# Mutating a minibinder against TusB

The target was the sulfurtransferase complex subunit TusB from Endozoicomonadaceae.

Target sequence: MAILHLINKPGEPINLCQRTLTSGDGILLLEDGIYLLNSNTSLLSTLTENHSIYFLDNDHRARGTLVHVKNIIAVDYAQFVDLTICYDHVISWF

Starting binder sequence: MPELKPVSPEEILELLEKSGGPVPVTDKNGEPYAVFMSNSPVDAEVIRERLEYIVEIIEEAEEEQ

Predicted structure:
Amino acid sequence: MAILHLINKPGEPINLCQRTLTSGDGILLLEDGIYLLNSNTSLLSTLTENHSIYFLDNDHRARGTLVHVKNIIAVDYAQFVDLTICYDHVISWF
Amino acid sequence: MPELKPVSPEEILELLEKSGGPVPVTDKNGEPYAVFMSNSPVDAEVIRERLEYIVEIIEEAEEEQ
């Protein structure tokens, strides 16, 4: 049983998400959640050890963020839709 | 931030099994805090335990604010 967690802004959502993660879960950063690529590099780097972490490439480029986290995965809109279908459940955090 | 609306794991499971969601967890003003969705049939016992833990974490975070 795997959950894809959608994070659309910095702040509390990623902290709540982190506390709920279990084996097989993935995280996808979109909208203002893209800023986590720069503000939470250490946390994301740790999470990639056991979880797939994705970011929506369009939102990343629109914001001009830098990707310093290794093994994090850029996706386009079609791949984003595929991910939301491939996981058993999706949780959007606000 | 307003107090979160109580949502039982049983209520979430019922809605996910019936329609796959979306199932919002909202504050008392009706604003979503998290939204759950399901893409596949799930073992109710497995997902129930997971949902109980997730709801507990959400409730704890709200009390910390």

All structures and binding effects described here were computed, and none was measured.

## Step 1. Met37→Thr + Asn39→Pro + Glu64→Val

Predicted affinity stayed about the same with Met37→Thr + Asn39→Pro + Glu64→Val in the binder. Thr37 kept the backbone pairing with target Val90 and added a hydrogen bond there. Pro39 exchanged hydrogen bonds to target Thr84, Tyr87 and Asp88 for packing against Ile85 and Val90, while Val64 gave up a salt bridge to target Arg19. Binder Ser40 and Tyr53 also lost hydrogen bonds. Gains may have offset losses, and the starting design remained the parent.

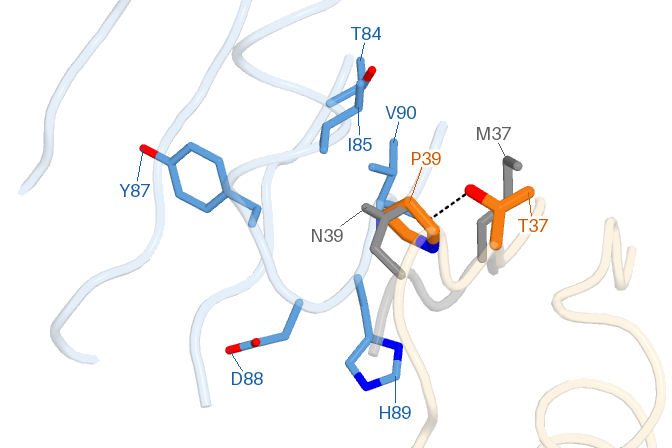
Asn39→Pro and Met37→Thr are shown with old side chains in gray, new ones in orange and target residues, including Ile85, Asp88 and Val90, in blue. These views use one predicted model apiece and draw its polar contacts as dashes; only those that persist from model to model count as bonds in the text.

## Step 2. Ala34→Asp + Met37→Trp + Ile47→Phe

Ala34→Asp + Met37→Trp + Ile47→Phe decreased predicted affinity and was discarded. In the parent, Ala34 lay against target Trp93, Met37 paired with target Val90, and Ile47 touched target Met1 and His89. The mutant could not be placed reliably. A charge beside Trp93 or crowding by the larger rings might explain this, but the effects were not separated.

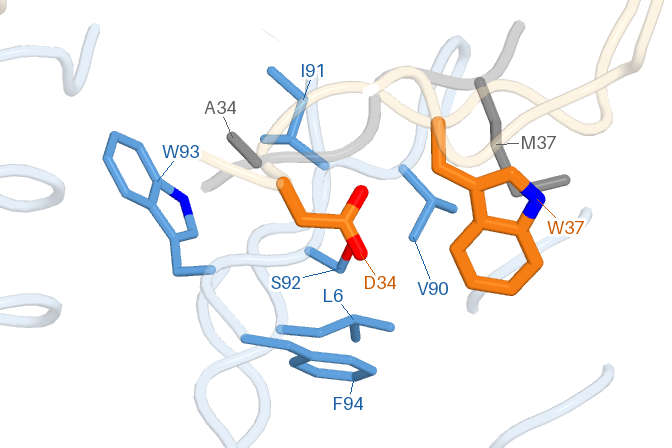
Met37→Trp and Ala34→Asp are shown with target Leu6 and Val90 through Phe94.

## Step 3. Glu60→Arg

The charge reversal Glu60→Arg left predicted affinity essentially unchanged and was not kept. On the binder's second helix, it replaced a salt bridge to target Arg19 with a close approach of like charges. That bridge apparently contributed little, as is common for ion pairs screened by water.

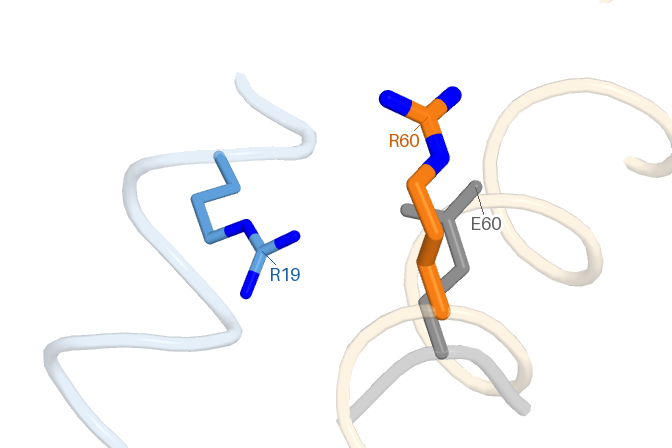
Glu60→Arg is shown with target Arg19.

## Step 4. Phe36→Ile

With Phe36→Ile, predicted affinity held steady, so the parent was retained. Both side chains packed from the binder's second strand against target Ile91, although binder Arg50 lost its contact with target Met1. An aromatic ring seemed unnecessary here.

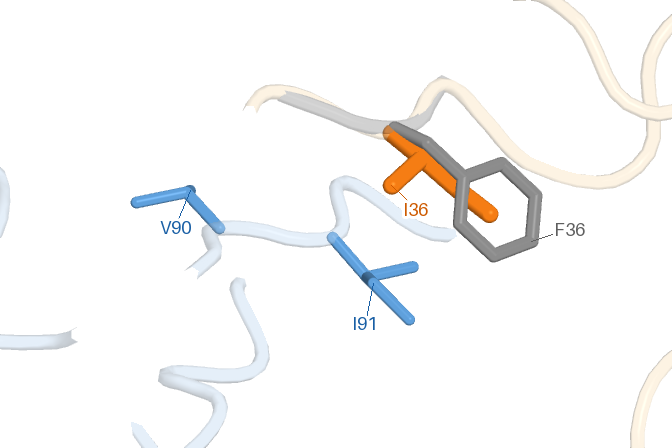
Phe36→Ile is shown with target Val90 and Ile91.

## Step 5. Gln65→His

Gln65→His made no appreciable difference to predicted affinity and was set aside. The binder's terminal residue only grazed target Glu12 in either form, so there was probably little to gain or lose.

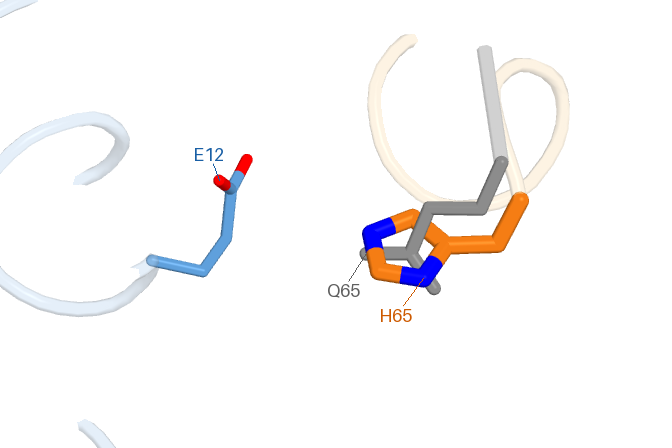
Gln65→His is shown with target Glu12.

## Step 6. Tyr33→Phe + Met37→Phe + Tyr53→Asp

Predicted affinity was about level after Tyr33→Phe + Met37→Phe + Tyr53→Asp, and the parent stood. Phe33 preserved the packing against target Leu16 and the backbone bond to Phe94. Phe37 added packing against target Val90, whereas Asp53 lost the tyrosine's contacts with target Arg19 and Thr20. Either these changes were minor or they cancelled.

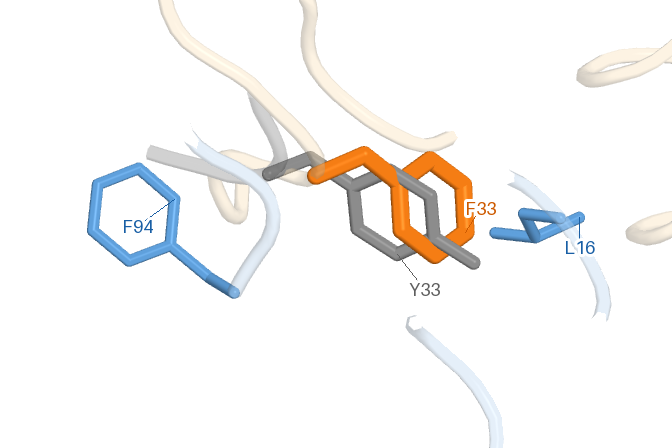
Tyr33→Phe is shown with target Leu16 and Phe94.

## Step 7. Ile54→Tyr

Ile54→Tyr lowered predicted affinity and was rejected. The isoleucine had packed from the second helix against target Thr20, and the mutant gave no dependable model of the complex. The much larger tyrosine probably did not fit between helix and target.

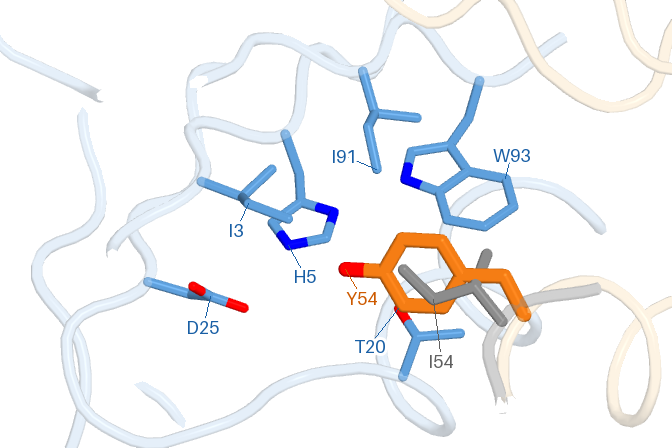
Ile54→Tyr is shown with target residues including His5, Thr20, Ile91 and Trp93.

## Step 8. Ile47→Met

Ile47→Met increased predicted affinity, and the mutant became the parent. This helix position touched target Met1 and His89 both before and after, so the contacts alone did not explain the gain. Methionine, being unbranched and flexible, may have fitted the same surface more closely.

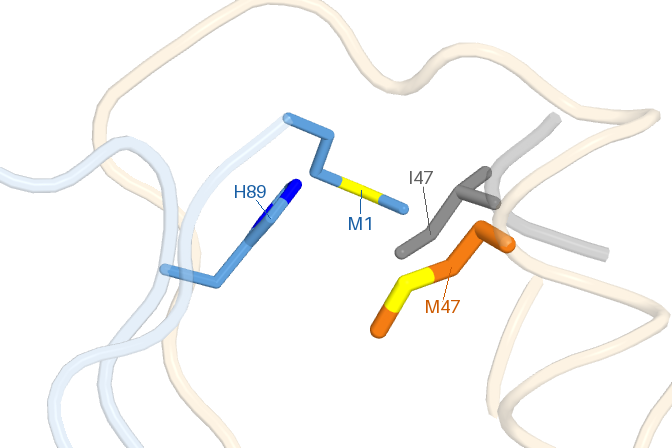
Ile47→Met is shown with target Met1 and His89.

## Step 9. Asn39→Val

Predicted affinity fell with Asn39→Val, which was not carried forward. In the loop after the binder's second strand, Asn39 had hydrogen-bonded to the backbone of target Thr84 and Tyr87. Valine kept the main-chain bond to target Asp88 and packed against that residue, but its short nonpolar side chain apparently did not make up for the lost bonds.

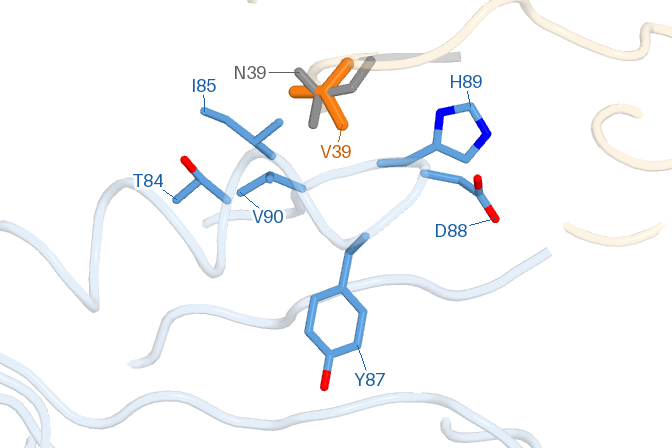
Asn39→Val is shown with target residues including Thr84, Tyr87 and Asp88.

## Step 10. Pro32→Glu + Ala34→Val + Phe36→Leu

Pro32→Glu + Ala34→Val + Phe36→Leu caused a large decrease in predicted affinity and was discarded. Binder Pro32 had brushed target Phe94, while Ala34 and Phe36 rested on target Trp93 and Ile91, respectively. No reliable binding mode emerged for the mutant. Ala34 was also replaced in step 2, suggesting limited room beside the tryptophan, although neither step isolated it.

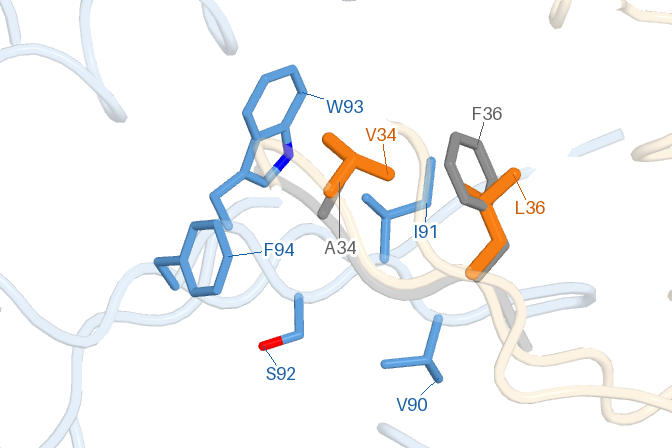
Ala34→Val and Phe36→Leu are shown with target Val90 through Phe94.

## Step 11. Ser38→Gln

Ser38→Gln decreased predicted affinity, leaving the parent in place. At the end of the binder strand, serine had hydrogen-bonded to target His89, whereas glutamine only packed against it. A new contact between binder Val42 and target Asp88 did not compensate. The longer side chain may have suited this spot poorly, in addition to losing the bond.

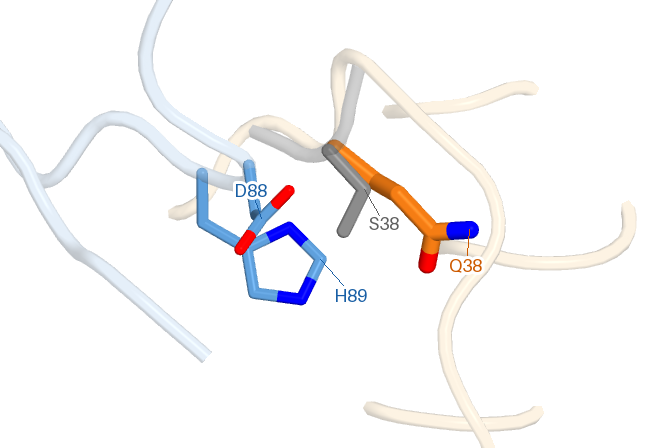
Ser38→Gln is shown with target Asp88 and His89.

## Step 12. Ile57→Val

Little happened to predicted affinity with Ile57→Val, and the parent kept its isoleucine. The smaller helix residue still packed against target Arg19 and Thr20 and also touched Leu16. Isoleucine's extra carbon therefore seemed dispensable.

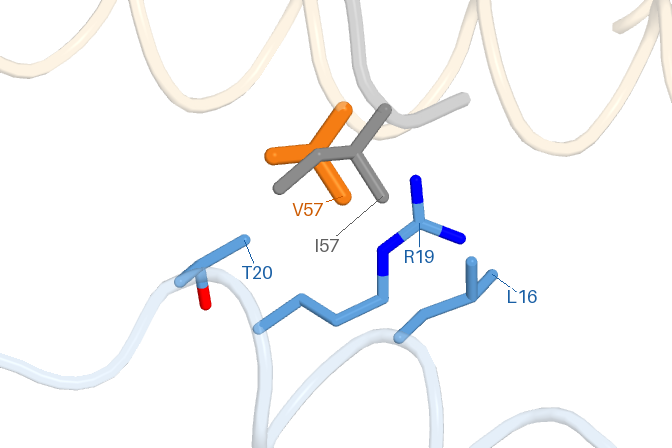
Ile57→Val is shown with target Leu16, Arg19 and Thr20.

## Step 13. Asn39→Met

Asn39→Met left predicted affinity about where it was and was not adopted. Like valine in step 9, methionine lost the hydrogen bonds to target Thr84 and Tyr87 but kept the backbone bond to Asp88. It packed more widely, however, against target Thr84, Asp88, His89 and Val90, which may have repaid the loss.

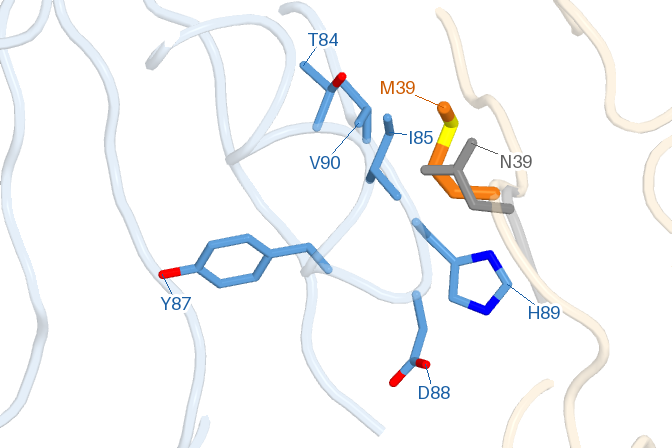
Asn39→Met is shown with target residues including Thr84, Asp88, His89 and Val90.

## Step 14. Ser38→Pro + Ser40→Lys + Val42→Ile

Ser38→Pro + Ser40→Lys + Val42→Ile produced a large increase in predicted affinity, and all three mutations joined Met47 in the parent. Lys40 kept serine's backbone bond and packing with target Asp88, replaced the side-chain hydrogen bond with a salt bridge, and bonded to the backbone of target Cys86. Pro38 lost the hydrogen bond to target His89, which Ile42, like the valine before it, only grazed. Binder Phe36 gained packing against target His89, as did binder Met37 against target Val90 and Ser92.

Lysine's charge plausibly suited the acidic target loop, and proline may have stiffened the end of the binder strand, but no single mutation could be credited. The serine bond lost in step 11 was evidently not essential in this setting.

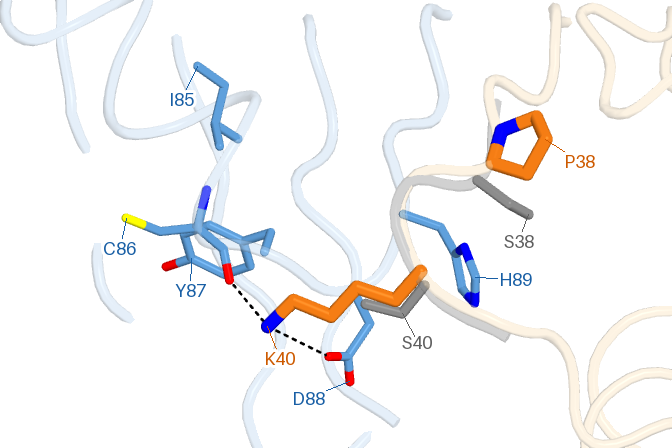
Ser40→Lys and Ser38→Pro are shown with target Ile85 through His89.

## Step 15. Phe36→Ile + Met37→Gln + Asn39→Val

Predicted affinity barely moved with Phe36→Ile + Met37→Gln + Asn39→Val, and the parent was retained. Ile36 and Gln37 gave up the packing gained in step 14 but kept their respective contacts with target Ile91 and the Val90 backbone. Val39 lost hydrogen bonds to target Thr84, Ile85 and Tyr87, kept its main-chain bonds, and packed against target Ile85 and His89. The altered loop or the accompanying mutations may have absorbed the cost that valine carried in step 9.

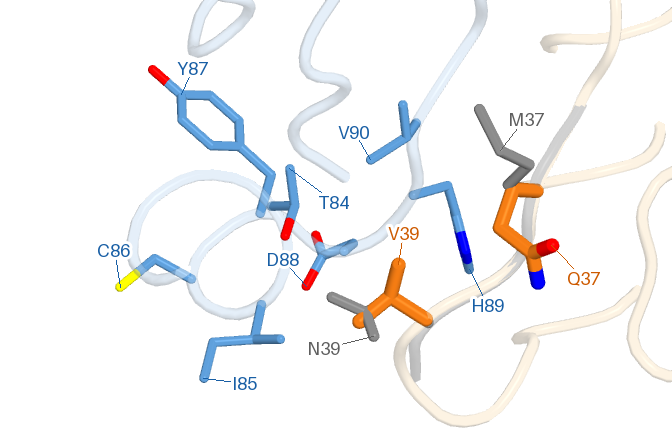
Asn39→Val and Met37→Gln are shown with target Thr84 through Val90.

## Step 16. Asn39→Asp + Arg50→Ile + Ile54→Val

After Asn39→Asp + Arg50→Ile + Ile54→Val, predicted affinity dropped sharply, and the mutant was rejected. Its position on the target was too uncertain to assign contacts. In the parent, Arg50 had packed against target Ile3 and Thr22, hydrogen-bonded to Thr20 and Thr22, and formed a salt bridge with Asp25. Isoleucine could supply none of those polar interactions. Asp39 may also have brought negative charge near target backbone carbonyls and Asp88, and Val54 may have loosened the packing on target Thr20. Their individual shares remained unknown.

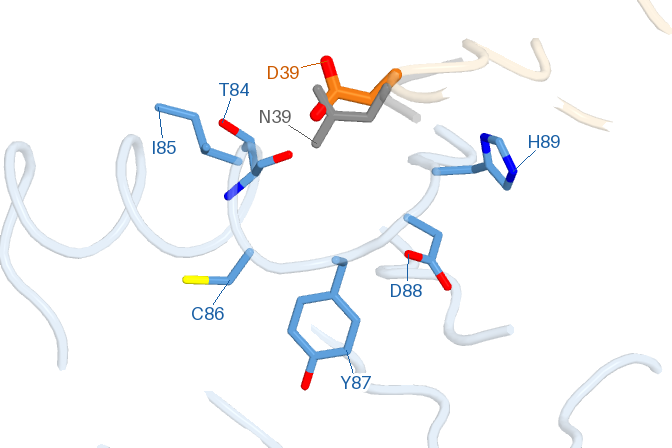
Asn39→Asp is shown with target Thr84 through His89.

## Step 17. Ile57→Val

Made again in the parent from step 14, Ile57→Val increased predicted affinity and was kept. Both residues packed against target Arg19 and Thr20, so the contacts offered no explanation. Since the same mutation was neutral in step 12, its effect may have depended on the intervening changes in and near the binder loop.

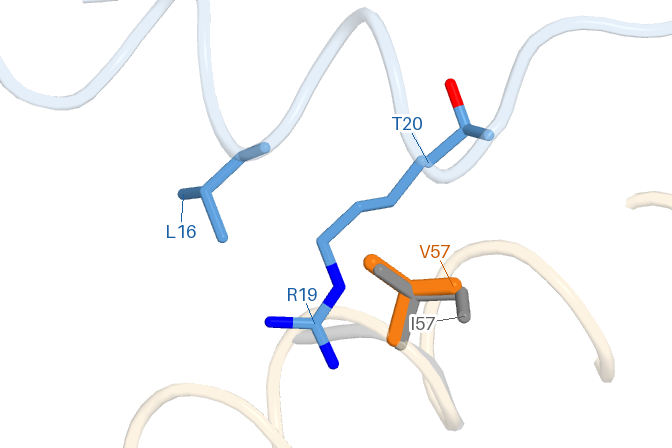
Ile57→Val is shown with target Leu16, Arg19 and Thr20.

## The resulting design

The best design carried Ser38→Pro + Ser40→Lys + Val42→Ile + Ile47→Met + Ile57→Val. Its predicted affinity was far higher than that of the starting binder, and its interface was modelled with confidence.

Final binder sequence: MPELKPVSPEEILELLEKSGGPVPVTDKNGEPYAVFMPNKPIDAEVMRERLEYIVEVIEEAEEEQ

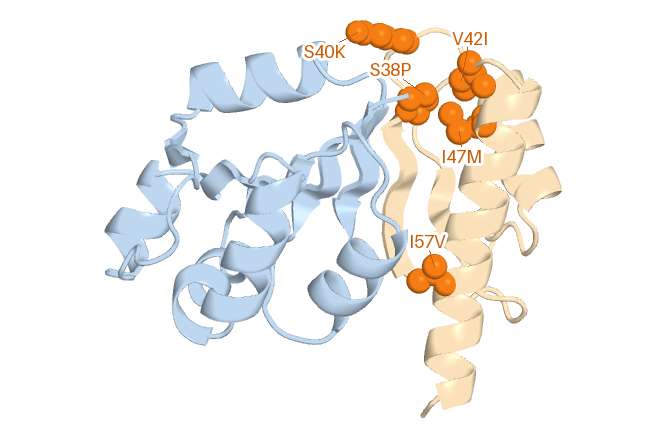
The whole final complex is shown with the target in pale blue, the binder in pale orange and the side chains that differ from the start as orange spheres.

## What TusB wants from a binder

The predictions favored a binder strand whose residues 33, 35 and 37 paired through the backbone with target Phe94, Ser92 and Val90. Position 37 accepted varied side chains in combined mutants. Position 36 was served by either phenylalanine or isoleucine against target Ile91, and a small alanine appeared safest at 34, beside target Trp93.

Around target Asp88, the favored binder residues were Pro38, Lys40 and Ile42 as a set, with lysine supplying a complementary charge. Position 39 was suited by asparagine, which bonded to the target backbone, or by methionine, which packed broadly.

On the binder helix, the predictions favored flexible Met47 against target Met1 and His89, and compact aliphatic residues, Ile54 and Val57, against target Thr20. Arg50, bridging to target Asp25, appeared worth preserving, whereas the salt bridges to target Arg19 seemed to matter little.

The models argued against tyrosine at binder position 54, glutamine at 38 and valine at 39 in the original loop. Less certainly, because these changes came in groups, they also disfavored enlarging Ala34, placing an acid at 39 and removing Arg50.